# Mutating a nanobody against FabG

The nanobody covered a patch of FabG made up of a helix near the N-terminus, the strand and loops beside it, and parts of two other helices. FabG, here from Gammaproteobacteria, is the 3-oxoacyl-[acyl-carrier-protein] reductase of fatty acid synthesis.

Target sequence: MHKYNSKILIIGSSSEIGSAIFRHAVASGYEVLGTSRRPQNEEIHLDVMSDNSVREAISMAIDKMKCIDAVIYTPAMSLDGLLHAQDIEGWHDVFNVNLFGAARVAKYLLPHFMKNRNGVIQFISSTASLRGETGATAYSCSKAAMNALVKNISNDYGRFNVRAYTVMPGYVDGGMLRHISPEKKMEFARSTALKRIADVDEIARFCVGTLSTSTYITGTSLCIDGGLGG

Starting nanobody: QVQLVESGGGVVQPGRSLRLSCAASGFISNVDVIGWYRQAPGKQRELVASILISIDTLNYADSVKGRFTISRDNSKNTMYLQMNSLKPEDTAVYYCATLRILIGAESPDTHWGQGTQVTVSS

Predicted complex (target, then binder):
Amino acid sequence: MHKYNSKILIIGSSSEIGSAIFRHAVASGYEVLGTSRRPQNEEIHLDVMSDNSVREAISMAIDKMKCIDAVIYTPAMSLDGLLHAQDIEGWHDVFNVNLFGAARVAKYLLPHFMKNRNGVIQFISSTASLRGETGATAYSCSKAAMNALVKNISNDYGRFNVRAYTVMPGYVDGGMLRHISPEKKMEFARSTALKRIADVDEIARFCVGTLSTSTYITGTSLCIDGGLGG
Amino acid sequence: QVQLVESGGGVVQPGRSLRLSCAASGFISNVDVIGWYRQAPGKQRELVASILISIDTLNYADSVKGRFTISRDNSKNTMYLQMNSLKPEDTAVYYCATLRILIGAESPDTHWGQGTQVTVSS
Repeated sequence: MHKYNSKILIIGSSSEIGSAIFRHAVASGYEVLGTSRRPQNEEIHLDVMSDNSVREAISMAIDKMKCIDAVIYTPAMSLDGLLHAQDIEGWHDVFNVNLFGAARVAKYLLPHFMKNRNGVIQFISSTASLRGETGATAYSCSKAAMNALVKNISNDYGRFNVRAYTVMPGYVDGGMLRHISPEKKMEFARSTALKRIADVDEIARFCVGTLSTSTYITGTSLCIDGGLGG
Repeated sequence: QVQLVESGGGVVQPGRSLRLSCAASGFISNVDVIGWYRQAPGKQRELVASILISIDTLNYADSVKGRFTISRDNSKNTMYLQMNSLKPEDTAVYYCATLRILIGAESPDTHWGQGTQVTVSS
């Protein structure tokens, strides 16, 4: 999609990464609508863990925007701990947010995209989907499954001109890493080729930029990690 | 309330340059984006260039990248669009705008100037 008048729905627009994506999308000329579990301003209420909430929120977004061109899914949850010491029951919520929530949003938007023969589905994944992060087993698994989900959406719906892909950030200053000690930030920075962790705005700018960069990006996972592991 | 006044439009030959100015009169607060939009006859208004003020990030439409430059002078409450290597397809009414972003809301709070005509023809 190369039109700056395109309409973007952002799931989780009140989060640090979600609000940055929202601001960059508006500044890029997109018409943008956001959702939040606890809405501010005129955000649509959407709890990704509830099928009814997702269905109703997507219906309302379609009514307001008439023709949604893209959705960006930003909700994420982590459960820290080593596998042998974790309660596996806690994984239900991680998967419910990171995977099932994304699938629910896609499920209720796909008929709209098929009818329009146009749509972009972008999920915010993580490089944790490709590499082991200490104490992040459920998160890593859920993000890997998210990468697989876009491959199937792309294969099944590409004939309707529907594109689906993930963006995989590395370490980002803020969001889930907001509480990290300066020493740990330096360790993360040292592990990258660029010798720094990313700021949230450069990630958000990339996410928005991929919407218009090409009409051929689909079924893939786009890494933006400063050469992590490198 | 802010009032926006554009100037600098006109008729020019292809390949020439123009510089548009947008002077803001009145109090400017809580503005997140400032920018230039254009509307050609029979077409929708489209973004040409913008500045996301909080982090000074510049955005350009693909059709003008490398030819147009947006800038601002905070001391004069003035924004500029330098338009180089003008082409006939740049013919449009050019508007400056200020946007206040309400995160999540469908429509930012937008103030428009009256517009200035730019015509590029041989």

All structures and mutation effects were inferred computationally, not measured. Numbering runs sequentially along each chain, with no antibody scheme. Each design was built on and compared with the incumbent, the best so far.

## S50D/N59D/A105V

In CDR2, S50 hydrogen-bonded to the backbone of target A27, and N59 to target S28. CDR3's A105 rested against target E42. Predicted binding was far worse than the incumbent's, and the nanobody could not be placed reliably. Aspartate cannot donate a side-chain hydrogen bond, which may have mattered at both CDR2 sites.

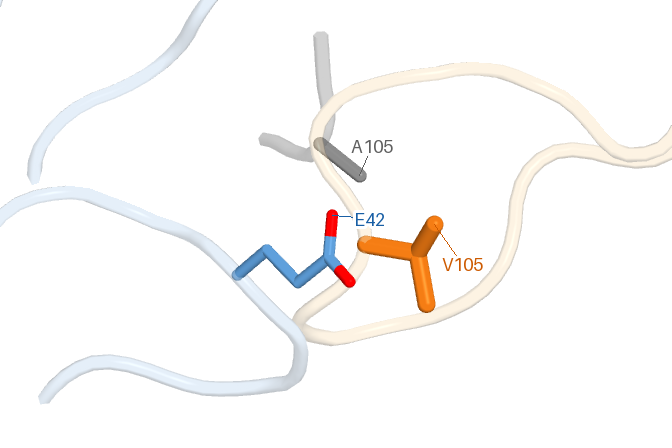
A105V near target E42, overlaid on the earlier pose, with the old side chain gray, the new one orange and target residues blue. In every panel, a dashed line is a polar contact in that particular model; only those that persist from model to model count as bonds in the text.

## V33I/L58I/L102D

CDR1's V33 touched target A27, CDR2's L58 grazed target R205, and CDR3's L102 lay against target N41. The mutations made modelled binding much weaker, leaving no dependable structure. Possibly the aspartate was repelled by the target loop carrying E42 and E43.

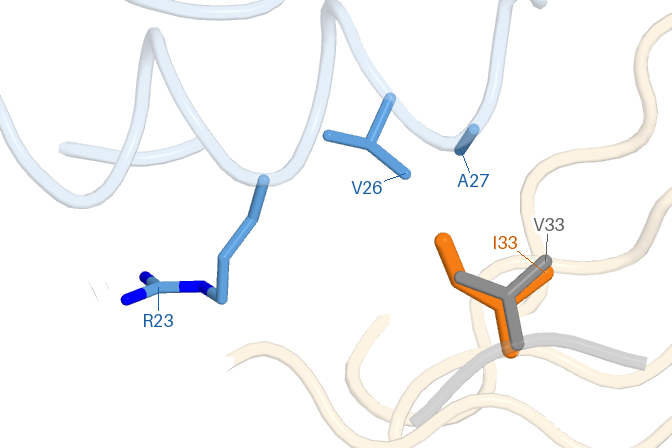
V33I beside target R23, V26 and A27.

## I55L/T57I/L58V/L99P

CDR2's I55 and T57 contacted target D201 and R205 respectively, while L58 brushed that arginine and CDR3's L99 brushed target V26. With these mutations applied, binding was predicted to be greatly reduced, and the pose was uncertain. Proline may have distorted CDR3, but it was not tested alone.

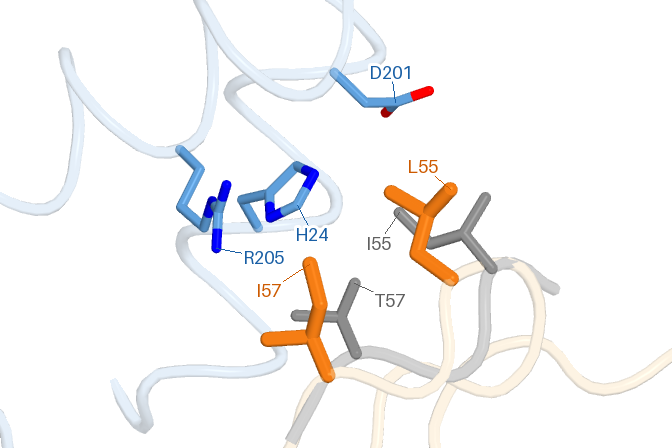
I55L and T57I with target H24, D201 and R205.

## L102F/I103F/G104A

L102 touched target N41. I103 nestled among target S13, S19 and F22, its backbone hydrogen-bonded to N41, and G104 paired backbone to backbone with target G34. Expected binding worsened sharply, with no trustworthy pose. All three replacements added bulk, perhaps crowding this close-fitting stretch of CDR3.

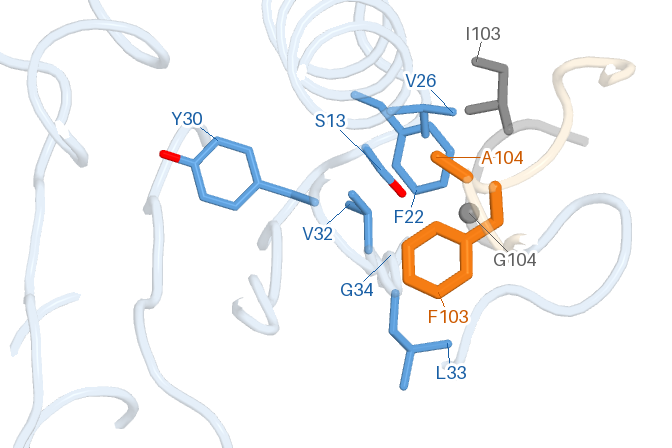
I103F and G104A overlaid on the earlier pose, near target S13, F22 and G34.

## I101L

CDR3's I101 sat against F22, R23 and V26 on the target helix. The computed effect was strongly unfavorable, and no reliable complex emerged. Leucine matches isoleucine in size and is similarly hydrophobic, so the position of the branch probably mattered, either for fit or for loop shape.

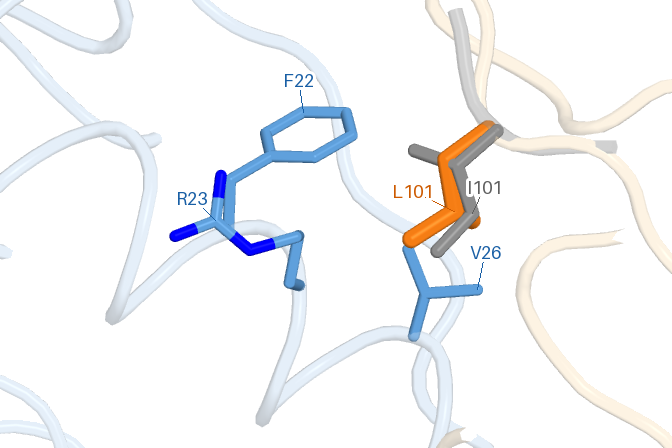
I101L overlaid on the earlier pose, with target F22, R23 and V26.

## A105Y

A105's methyl group touched target E42. Predicted binding with tyrosine was worse than the incumbent's. Its contacts could not be assigned with confidence, but the ring may have been too large to sit beside that target loop.

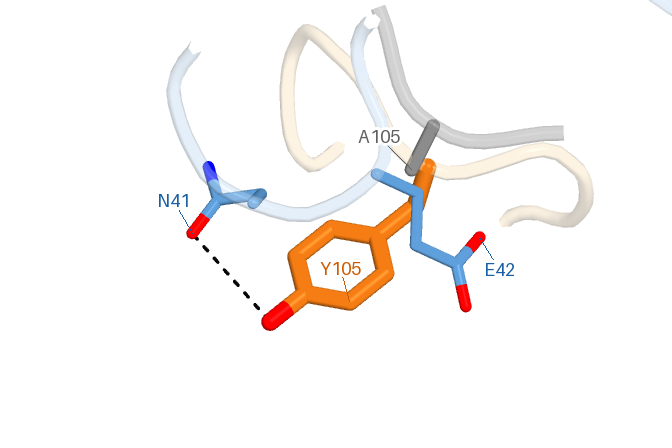
A105Y beside target N41 and E42.

## I55N/G104I/E106L

I55 contacted target D201, G104 bonded to target G34, and CDR3's E106 skimmed target V32, L33, K64 and M65. This set made predicted binding far weaker and the placement unreliable. A branched side chain replacing glycine could have disrupted the backbone pairing.

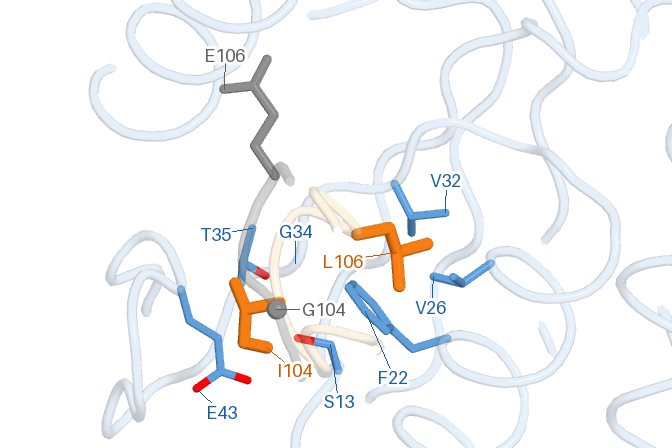
G104I and E106L overlaid on the earlier pose, near target F22, V32 and G34.

## L52V/I101L/I103V

CDR2's L52 leaned on target H24 and A27, while I101 and I103 shared target F22. With these mutations in place, expected binding fell steeply, and no pose was convincing. I101L had already done comparable damage alone, so little could be concluded about the valines.

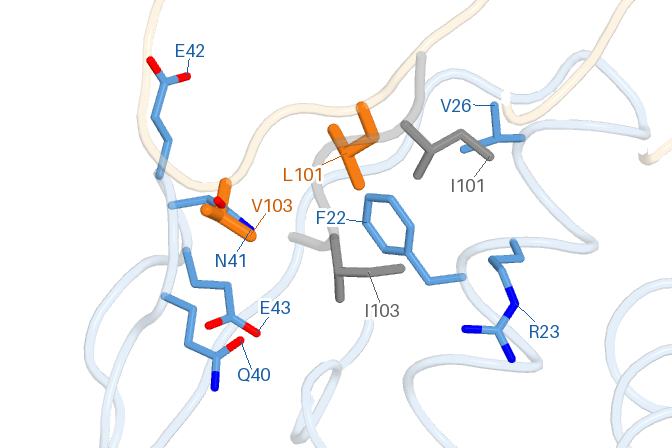
I103V and I101L overlaid on the earlier pose, near target F22, R23, V26 and N41.

## I55V/T57Q/E106L

I55 and T57 met target D201 and R205, and E106 made only glancing contact around target L33. Modelled binding improved greatly, and this design became the incumbent.

V55 kept its contact with target D201. Q57 lay against target H24 and R205 and hydrogen-bonded to the arginine, while L106 settled against target E31, L33 and M65. The added hydrogen bond, closer packing and removal of a negative charge near target E31 could each have helped, but their contributions were not separated.

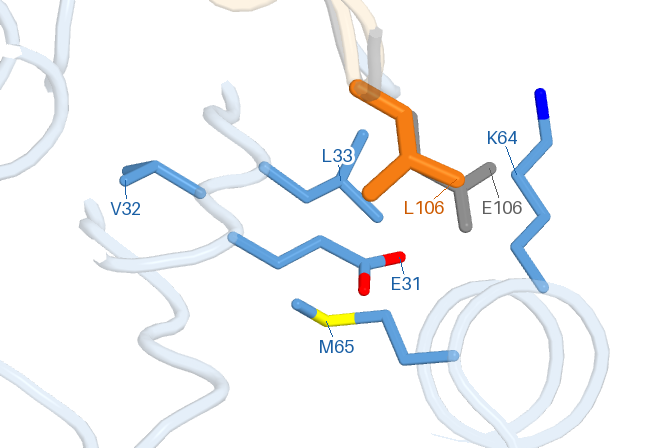
E106L with target E31, V32, L33, K64 and M65.

## I101Q/L102W/G104K/A105H

I101 gripped the target helix, L102 lightly touched target F22 and N41, G104 bonded to target G34, and A105 met target E42. The predicted effect was highly unfavorable, with no credible pose. Making position 101 polar while enlarging three nearby residues probably spoiled CDR3's fit.

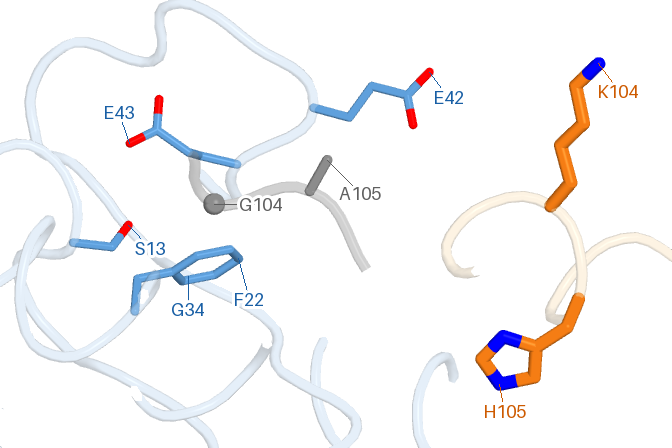
G104K and A105H overlaid on the earlier pose, near target F22, G34 and E42.

## L106K

L106 lay against target E31, L33 and M65. Predicted binding with lysine was better than the incumbent's, and the mutation was carried forward.

K106 stayed against target E31, formed a salt bridge with it, and hydrogen-bonded to the backbone of target K64. Lysine likely suited the site because its hydrocarbon stem preserved some packing while its charged tip found polar partners.

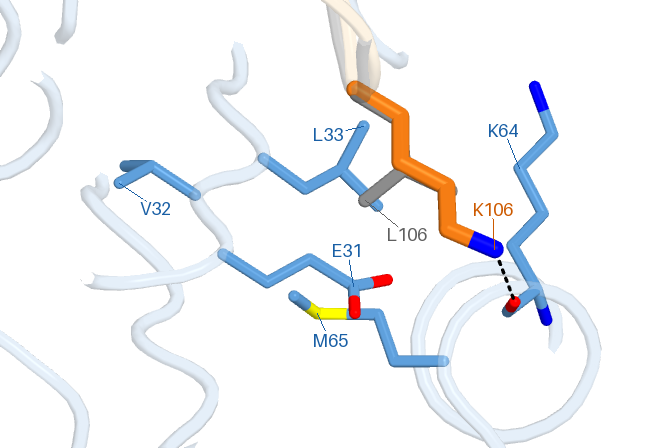
L106K with target E31, V32, L33, K64 and M65.

## S50M/Q57E/I101D

S50 and Q57 hydrogen-bonded to target A27 and R205 respectively, and I101 covered target F22, R23 and V26. These mutations made computed binding much weaker, and the geometry was uncertain. Plausible causes were the lost serine hydroxyl and a carboxylate pressed against a largely hydrophobic surface.

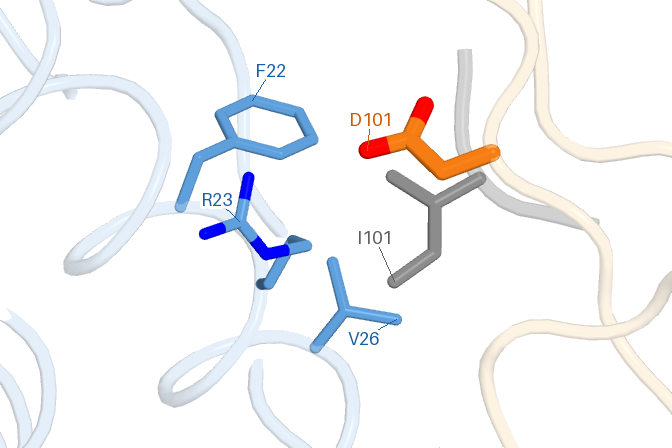
I101D overlaid on the earlier pose, with target F22, R23 and V26.

## L99I/I103L/G104R

L99 grazed target V26, I103 fitted against target S13, S19 and F22, and G104 paired with target G34. With this set applied, binding was expected to be greatly reduced, and the nanobody had no reliable placement. Arginine may not have fitted where glycine approached the strand, though reshaping I103 could also have contributed.

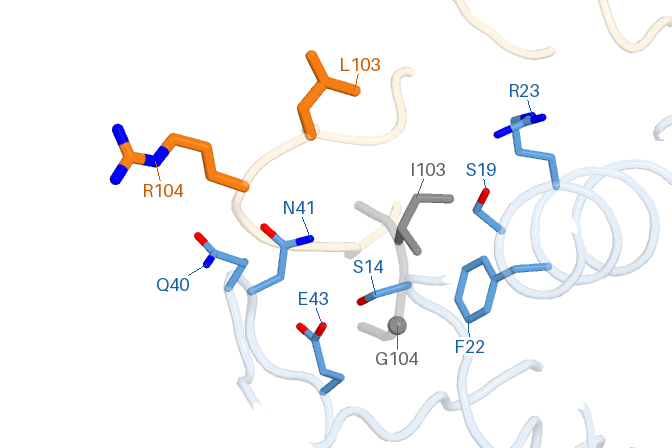
I103L and G104R overlaid on the earlier pose, near target S19, F22 and N41.

## V55H/Q57D/N59Q/A105N

V55 touched target D201, Q57 and N59 hydrogen-bonded to target R205 and S28, and A105 sat loosely near target E42. Predicted binding worsened markedly. Three CDR2 contacts changed at once, and without a dependable structure the cause remained unclear.

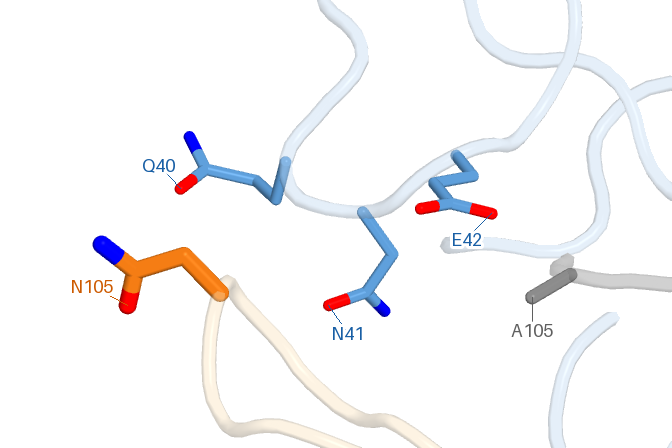
A105N overlaid on the earlier pose, with target Q40, N41 and E42.

## Q57T/L102K/K106Y/S107K

Q57 engaged target H24 and R205, L102 brushed target F22 and N41, and K106 bonded to target E31 and K64. CDR3's S107 had no consistent partner. The modelled effect was favorable, making this the incumbent.

The restored T57 touched target H24 and hydrogen-bonded to R205. K102 formed a salt bridge with target E42. Y106 hydrogen-bonded to target E31 and spread across E31, V32, L33, K64 and M65, while K107 only skimmed target E31 and V32. The new charge pair and the ring's broad contact may together have outweighed the salt bridge lost at position 106.

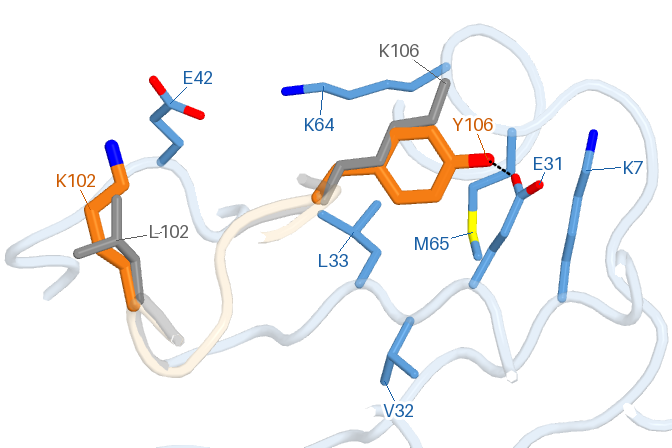
K106Y and L102K with target E31, L33, E42, K64 and M65.

## L99F

L99 made only slight contact with target V26. Predicted binding was about equal to the incumbent's, and the mutation was not kept. F99 touched that valine just as lightly, suggesting the ring found little extra surface. Elsewhere, framework L47 lost contact with target G29.

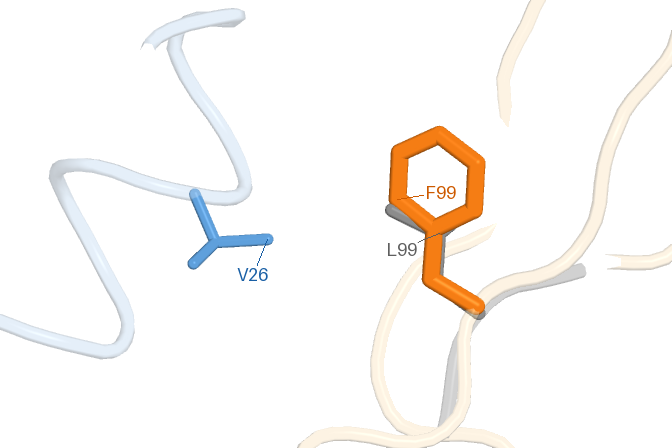
L99F beside target V26.

## What the predictions favored

The best design came from Q57T/L102K/K106Y/S107K. It differed from the start by I55V/L102K/E106Y/S107K and was predicted to bind far better, with a confidently modelled interface.

Final nanobody: QVQLVESGGGVVQPGRSLRLSCAASGFISNVDVIGWYRQAPGKQRELVASILISVDTLNYADSVKGRFTISRDNSKNTMYLQMNSLKPEDTAVYYCATLRIKIGAYKPDTHWGQGTQVTVSS

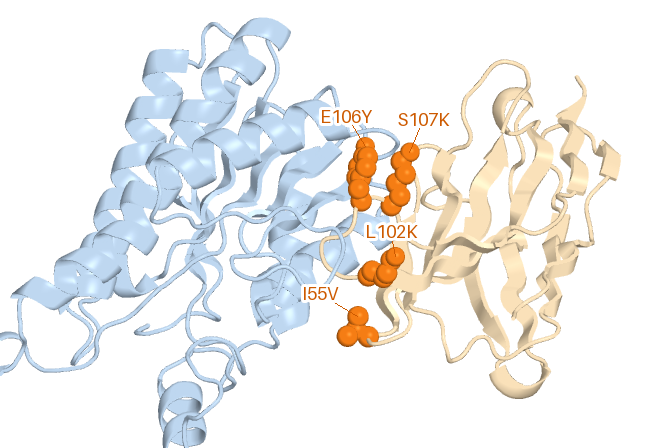
The final complex, with the target pale blue, the nanobody pale orange and side chains that differ from the start as orange spheres.

The predictions favored a closely fitted CDR3, with I101 and I103 around target F22 and G104 bonded to the target strand. Nanobody V33, L47 and L52 supplied hydrophobic contacts around the end of the target helix, where the small polar S50 and N59 made hydrogen bonds. Alongside them, V55 met target D201, and a neutral polar residue at 57 bonded to target R205.

At the margins, they favored partners for the target's glutamates: lysine or tyrosine at 106 for E31, and possibly lysine at 102 for E42. Of these, only K106 was tested alone.

The clearest things to avoid were leucine at 101 and tyrosine at 105. Every design that replaced I103 or G104, or introduced an acidic residue, was also predicted to bind far worse, although those mutations always came with others.